Side-chain replacements in a minibinder against a Sphingomonas PqqD family protein

Target, a PqqD family protein from an unclassified Sphingomonas: MTLTRAEGWLVASVSDEILMLNIERGEYVGLNETGAVIWELLETPQTIEQLVASLLTRFEVDAVQATAEVNAFIEQAMQKGMVQQR

Starting binder, 91 residues: MSSLIYDYDDEEISEEKAFAMIELLAKVVVKPQNSKIKLSKKNLKNLFNRAEKLAERLIKYKKNFSKKTFKIYQKILKELKKEVKKLMKKQ

This is the structural model for those sequences.
Amino acid sequence: MTLTRAEGWLVASVSDEILMLNIERGEYVGLNETGAVIWELLETPQTIEQLVASLLTRFEVDAVQATAEVNAFIEQAMQKGMVQQR
Amino acid sequence: MSSLIYDYDDEEISEEKAFAMIELLAKVVVKPQNSKIKLSKKNLKNLFNRAEKLAERLIKYKKNFSKKTFKIYQKILKELKKEVKKLMKKQ
Repeated sequence: MTLTRAEGWLVASVSDEILMLNIERGEYVGLNETGAVIWELLETPQTIEQLVASLLTRFEVDAVQATAEVNAFIEQAMQKGMVQQR
Repeated sequence: MSSLIYDYDDEEISEEKAFAMIELLAKVVVKPQNSKIKLSKKNLKNLFNRAEKLAERLIKYKKNFSKKTFKIYQKILKELKKEVKKLMKKQ
């Protein structure tokens, strides 16, 4: 299962966070530091396992927490149309 | 636990955040002038409402801005709303 960025969003960096604007809905969404890292990794197609591995190298978290954060991010991002499954 | 993805609408706003929000709005509105991308009337109404809400939010947090920056951002938002209305009339 490979995850990719969906189209239709404009992006700006704000400190270590990301601000996104959905072009069609006019909706602003913020990504905190962890969410911003996941979004940047999704510049290329990623599996959940690859995202988890990347978080373990970037943050002081264990595998259980990293997996929970990746799964939560993907669920929310898919619901908002920011990420899609291939 | 705090959400990795959150609604950006009710936070206190700084000059940096306001600049980023205005920049993204301007990219959507100005790009139709420089490209073939067209927005529906519904999209344009949403953009107008976003510019209006942002202008109101700047007033609420006016103390976070220099006088000069506040005036510039308000003027930009006013011009963006005018441009959106022009685009709506062309629909």

The site combined target strands, including Leu10, Leu19, Leu21 and Tyr28, with a helical surface around Phe73 and Lys80. Binder residues 4 to 8 ran alongside the target, pairing backbones with its Gly30 and Asn32, while the binder's first helix lay across the strands. All structures and binding outcomes here were computed, not measured. Every replacement was in the binder, and each variant was built on and compared with the baseline, the best design up to then.

When Y8Q and N43S were introduced into the starting design, predicted binding improved. Binder Gln8 lay against target Leu19, Tyr28, Val29 and Gly30, as the tyrosine had. Binder Ser43, in the second helix, kept the asparagine's hydrogen bond to the backbone of target Glu24. Smaller side chains thus made the same contacts, which left the gain unexplained. Both were carried forward.

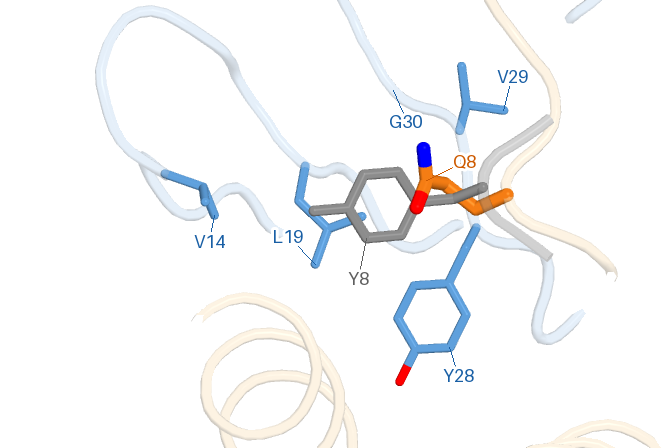
Y8Q beside target Leu19, Tyr28, Val29 and Gly30, with the old side chain gray, the new one orange and target residues blue. In every panel, a dashed line is a polar contact in that particular model; only those that persist from model to model count as bonds in the text.

The variant with L4M and I22S was predicted to bind less tightly than the baseline. Binder Met4 kept the leucine's contacts with target Thr34, Glu69 and Phe73 and added packing on Asn32 and Gly35. Position 22 only grazed target Tyr28 either way, while binder Gln8 lost touch with target Val29 and Gly30. Methionine's flexibility or serine's weaker support of a helix could have been responsible.

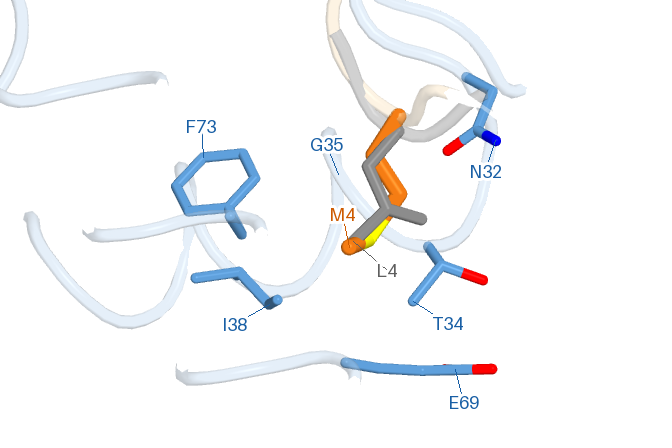
L4M among target Asn32, Thr34, Gly35, Glu69 and Phe73.

Following K27A and I37F, modelled binding was about as tight as before. Binder position 27 barely reached target Leu10 as lysine or alanine. In a binder loop, Ile37 had rested on target Ile23, whereas Phe37 found no stable partner, suggesting that this contact was dispensable. The baseline stayed.

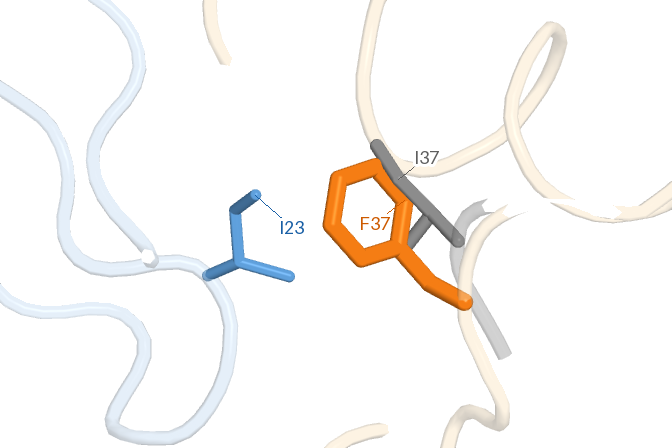
I37F near target Ile23.

When D7L and L47M were introduced, predicted binding held steady, and neither was kept. Binder Asp7 had formed a salt bridge with target Lys80 while sitting near the like charge of target Glu27. Leucine removed both interactions, which may have offset each other. Binder Met47 packed more closely on target Ile23 and Gly26 than the leucine had, with no net benefit.

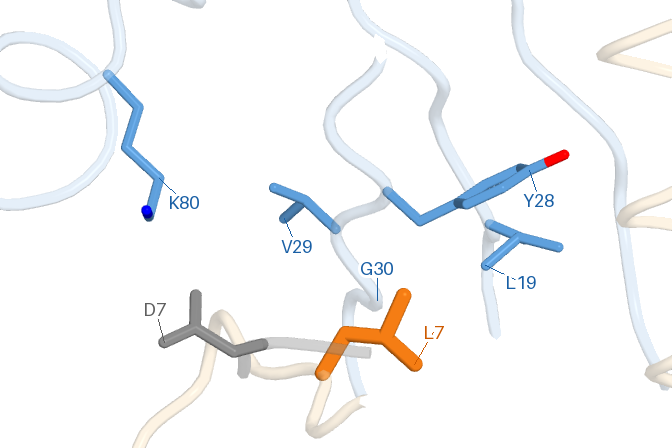
D7L near target Tyr28, Val29 and Lys80.

The L4V and E16Q variant was expected to bind about as tightly as the baseline, which was retained. The shorter binder Val4 lost target Thr34 and Glu69 but kept Phe73 and the backbone hydrogen bond with Asn32, perhaps the contacts that mattered most. Binder Gln16 lay on target Val14 just as the glutamate had, so that contact apparently needed no charge.

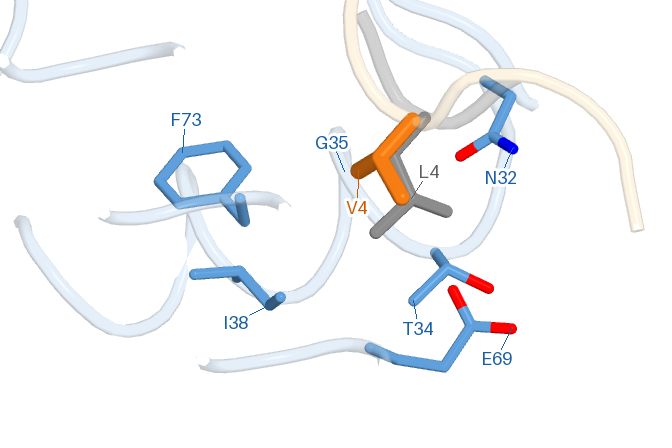
L4V near target Asn32, Thr34, Glu69 and Phe73.

Following L25Q and I37L, predicted binding was far weaker. Binder Leu25 had packed on target Tyr28, and Gln25 did so too, adding a hydrogen bond. Binder Leu37 only brushed target Ile23, and binder Val28 came away from target Leu10. Since losing the position 37 contact had been tolerated earlier, suspicion fell on the polar amide, which would be costly to shield from water.

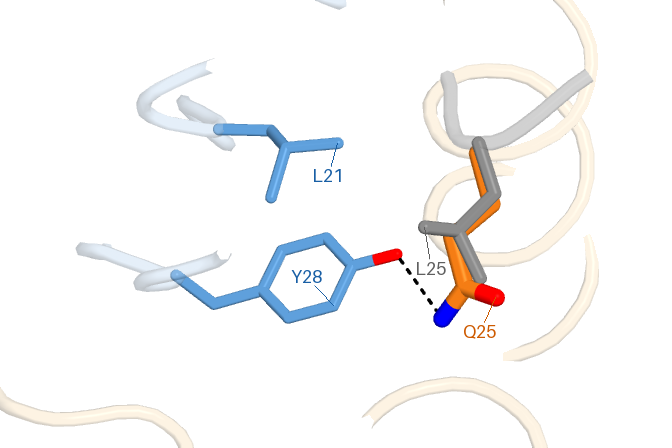
L25Q beside target Leu21 and Tyr28.

When D7Y and L24Q were introduced, computed binding declined sharply. Binder Leu24 had nestled among target Leu10, Val11, Ala12, Leu19, Leu21 and Tyr28. Gln24 hydrogen-bonded to the backbones of Leu10 and Leu19 but packed less widely, probably a poor trade in so hydrophobic a patch. Binder Tyr7 gave up the salt bridge to target Lys80 and lay on target Leu19 and Tyr28 through Gly30. The binder strand also seemed to slip: its Ser3 took over target Asn32 from Leu4, and its Ile5 left target Leu31 and Phe73. Either replacement could have done the damage.

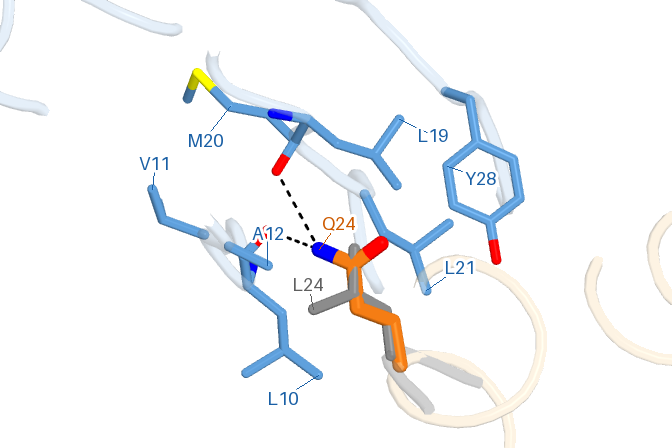
L24Q among target Leu10, Val11, Ala12, Leu19, Leu21 and Tyr28.

The R50A variant was predicted to bind more tightly and became the baseline. Binder Arg50, in the second helix, had hydrogen-bonded to the backbone of target Gly26 and packed on Gly26 and Tyr28. Alanine kept only the packing on Gly26. Elsewhere, binder Leu4 gained packing on target Asn32, binder Leu24 reached target Met20, and binder Asp7 no longer sat near target Glu27. Removing a long, charged side chain may have let the surfaces settle together.

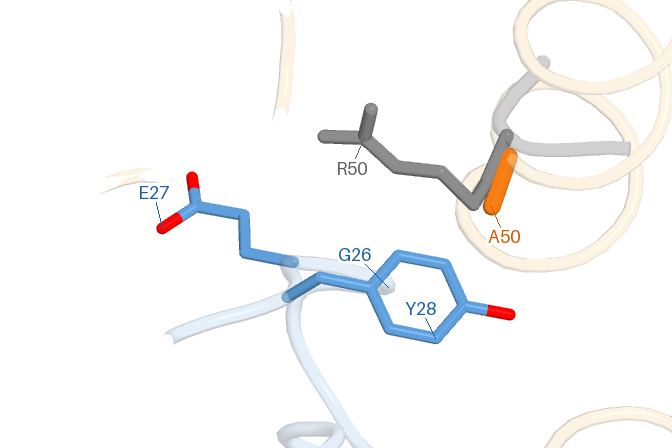
R50A beside target Gly26, Glu27 and Tyr28.

Following K27F and L54V, predicted binding was little changed. Binder Phe27 packed on target Leu10, and binder Val54 on target Tyr28, where the old side chains had made only glancing contact. Extra hydrophobic contact at these apparently peripheral positions brought no net gain, and neither was kept.

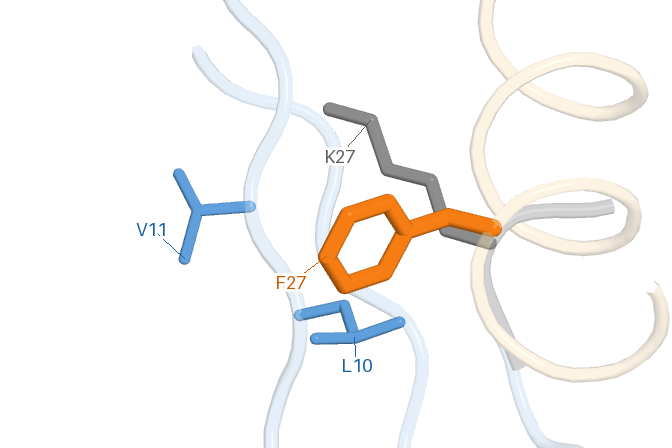
K27F near target Leu10 and Val11.

When L4I was introduced alone, modelled binding held steady. Binder Ile4 retained the backbone hydrogen bond with target Asn32 and the packing on Asn32, Thr34 and Phe73, exchanging Glu69 for Gly35. The site seemed to accept either branching of an aliphatic chain. The baseline kept leucine.

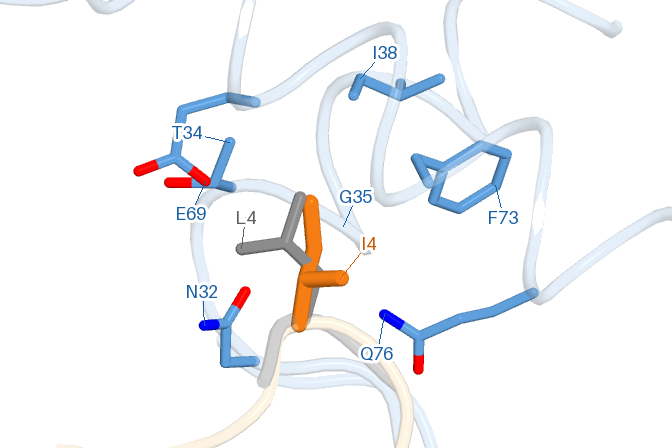
L4I among target Asn32, Thr34, Gly35, Glu69 and Phe73.

The Q8L and K17F variant was predicted to bind about as tightly as the baseline, and was not adopted. Binder Leu8 covered target Leu19, Tyr28 and Val29, as glutamine had. Binder Phe17 packed on target Val14 and Leu19, where lysine had hardly reached Leu19. Making this area more hydrophobic evidently added little.

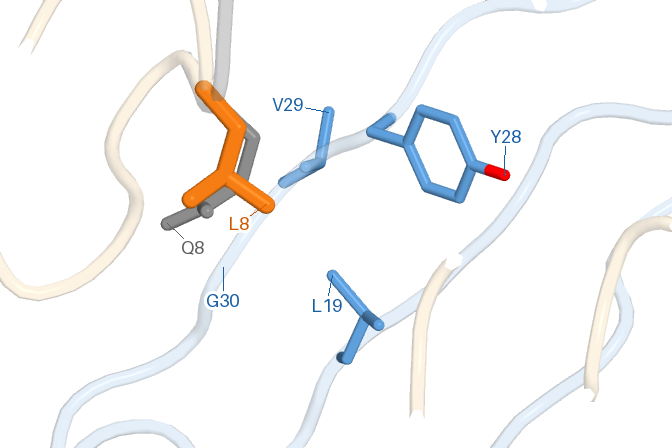
Q8L beside target Leu19, Tyr28 and Val29.

Following L25W and S43R, expected binding was much weaker. Binder Trp25, despite its size, only skimmed target Leu21 and Tyr28, as leucine did in this baseline. Binder Arg43 added a salt bridge with target Glu24 and packing on Ile23, but binder Val28 lost target Ile23. Either bulky side chain might have disturbed the seating of the helices, and the new charge pair did not compensate.

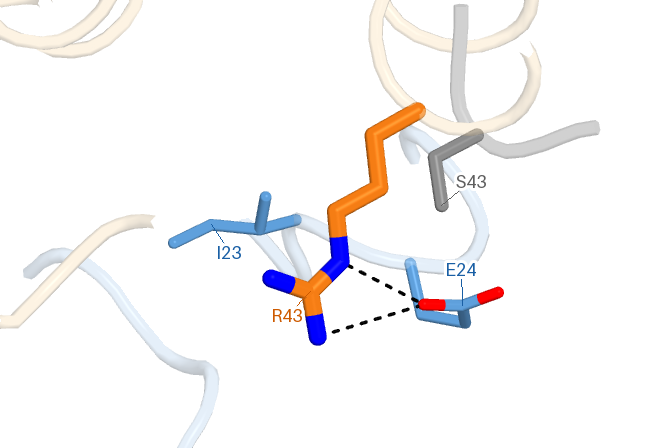
S43R beside target Ile23 and Glu24.

When L25A and L54M were introduced, predicted binding fell steeply. Binder Ala25 remained marginally in touch with target Leu21 and Tyr28, while binder Met54 packed on Tyr28 more closely than leucine had. The contacts did not account for the drop. One possibility was that alanine left a cavity where Leu25 had supported the binder's own fold.

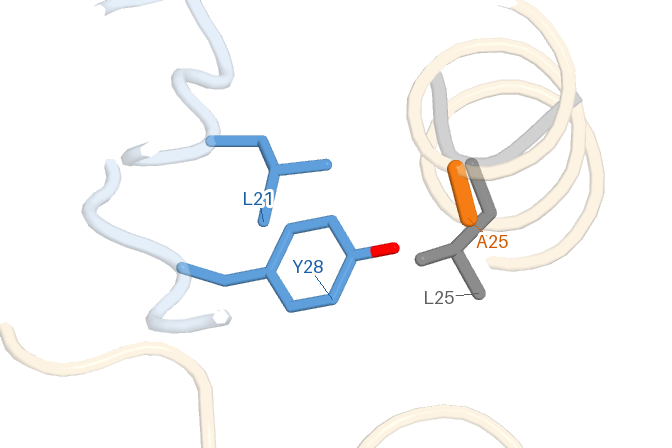
L25A near target Leu21 and Tyr28.

The Q8E variant was computed to bind about as tightly as the baseline. Binder Glu8 kept the packing on target Leu19, Tyr28 and Val29 and gained a backbone hydrogen bond with Tyr28, while binder Leu4 and Tyr6 lost packing on target Asn32. Position 8 thus tolerated a negative charge, but glutamine stayed.

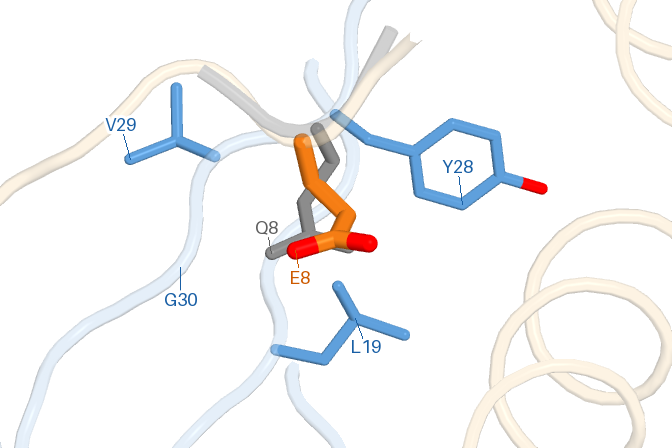
Q8E beside target Leu19, Tyr28 and Val29.

Following K17Q and L25T, predicted binding was far weaker. Binder Gln17 packed on target Leu19, which lysine had only grazed, and binder Thr25 replaced leucine's light contacts with a hydrogen bond to target Tyr28. Binder Leu4 and Tyr6 lost packing on target Asn32, though that had been harmless with Q8E. As with glutamine, a polar residue at position 25 accompanied a large loss despite its hydrogen bond.

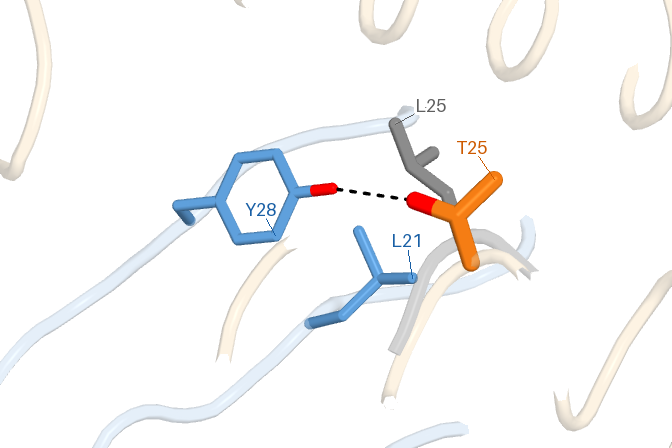
L25T near target Leu21 and Tyr28.

When V28Y and L54Y were introduced, modelled binding declined severely. Binder Val28 had touched target Leu10 and Ile23, and the tyrosine replacing it kept only Leu10. Binder Tyr54 packed on target Tyr28, which gained hydrogen bonds from binder Asp9 and Arg57 but lost its bond to the backbone of binder Met21. Binder Glu16 and Leu24 also lost target Val14 and Met20, respectively, suggesting that one or both rings had displaced the first helix.

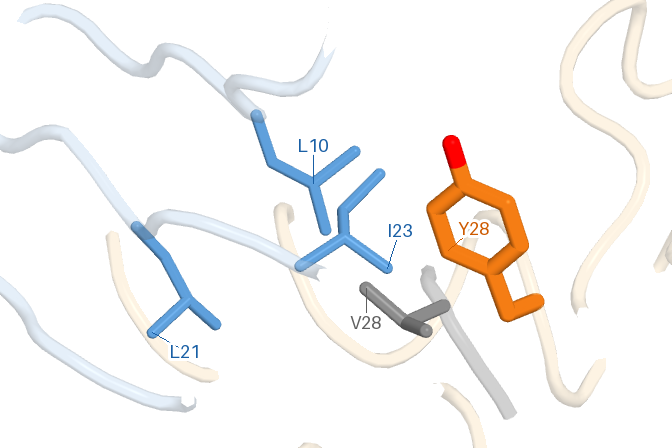
V28Y near target Leu10, Leu21 and Ile23.

The M88E variant was predicted to bind about as tightly as the baseline and was not kept. Binder position 88, in the third helix, had no lasting contact with the target as either residue, so the new charge presumably had little to act on.

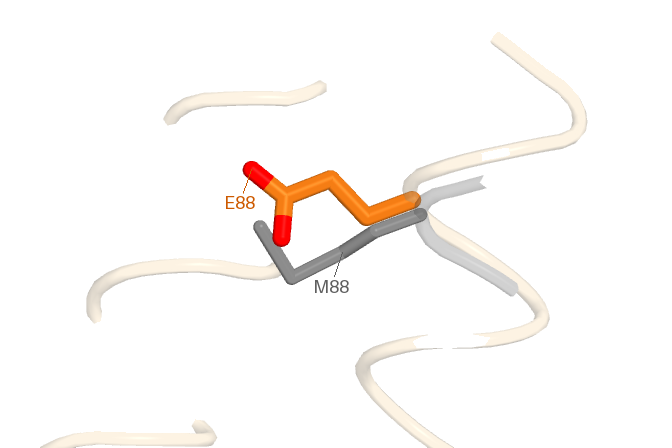
M88E, with no target residue close enough to be drawn.

Following K17T and L25I, predicted binding was about the same, and the baseline stood. Binder Thr17 only brushed target Val14 and Leu19. Binder Ile25 packed on target Tyr28, which leucine had touched lightly. Isoleucine preserved leucine's size and hydrophobicity, unlike glutamine, tryptophan, alanine or threonine. That pattern implicated position 25 in the earlier losses, though it was never replaced alone.

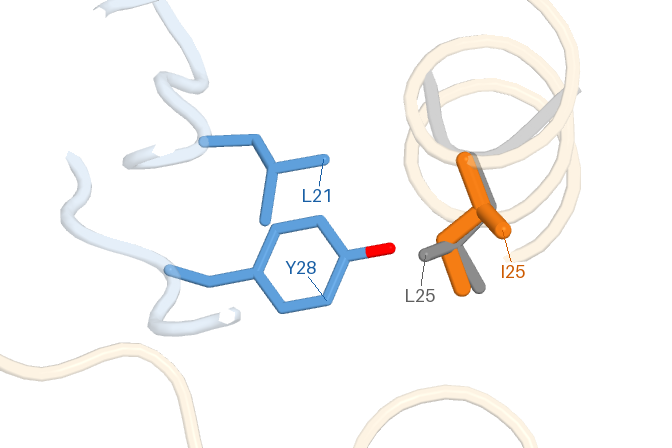
L25I beside target Leu21 and Tyr28.

When L4I and E11I were introduced together, predicted binding improved, and both were kept. Binder Ile4 held all the leucine's contacts and added target Gly35. In the binder loop, Glu11 had made no stable contact, whereas Ile11 packed on target Leu19. Binder Gln8 left target Leu19 and Val29 and hydrogen-bonded to the backbone of Tyr28, while binder Lys17 packed on target Leu19 and formed a salt bridge with target Glu17. Since L4I alone had been neutral, the gain probably came from Ile11 covering a hydrophobic side chain, by itself or in concert with Ile4.

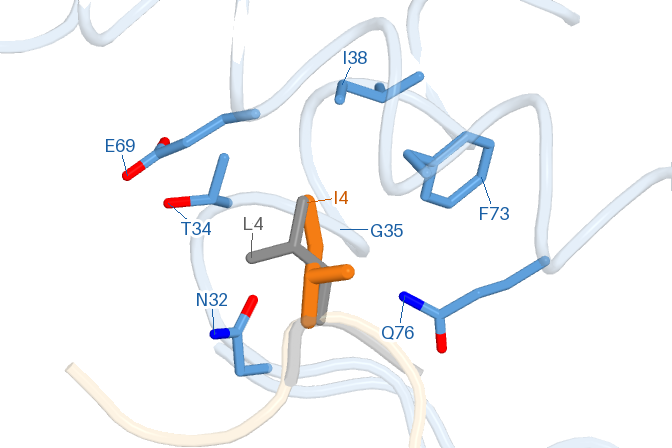
L4I among target Asn32, Thr34, Gly35, Glu69 and Phe73.

This variant was the best overall, carrying L4I, Y8Q, E11I, N43S and R50A. It had a confidently modelled interface and was predicted to bind far more tightly than the starting design.

Final binder: MSSIIYDQDDIEISEEKAFAMIELLAKVVVKPQNSKIKLSKKSLKNLFNAAEKLAERLIKYKKNFSKKTFKIYQKILKELKKEVKKLMKKQ

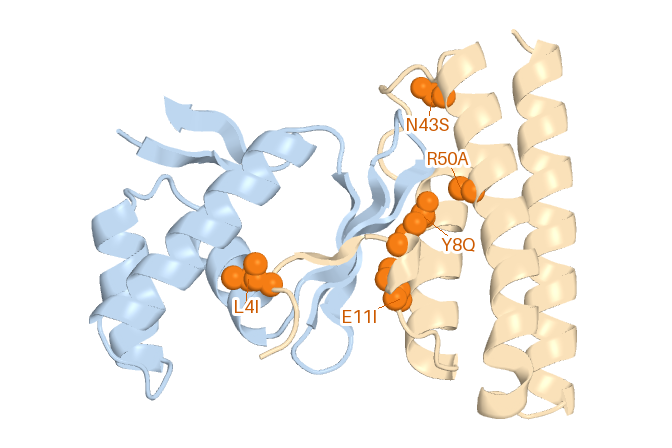
The final complex, with the target pale blue, the binder pale orange and side chains that differ from the start as orange spheres.

The predictions favored a binder that paired its backbone with target Tyr28, Gly30 and Asn32 and covered the hydrophobic surfaces on either side. Toward target Phe73, that meant a branched aliphatic residue at binder position 4, along with Ile5. Binder Tyr6 held target Gly30, Leu31 and Glu17, although neither it nor Ile5 was varied. Over the target strands, the favored set was binder Ile11 and the unvaried Met21 on target Leu19, Leu24 in the hydrophobic patch, leucine or isoleucine at 25, and the compact Val28. Binder position 50 did better with alanine than arginine against target Gly26, and serine served at 43, while positions 8, 17 and 27 accepted varied chemistry.

The predictions argued against polar residues at binder positions 24 and 25, a much larger or smaller residue at 25, and added bulk at 28, 43 or 54, with the caveat that all were tested in pairs. New hydrogen bonds and salt bridges did not rescue those variants, so well-fitted hydrophobic side chains beside an undisturbed strand pairing appeared to matter more.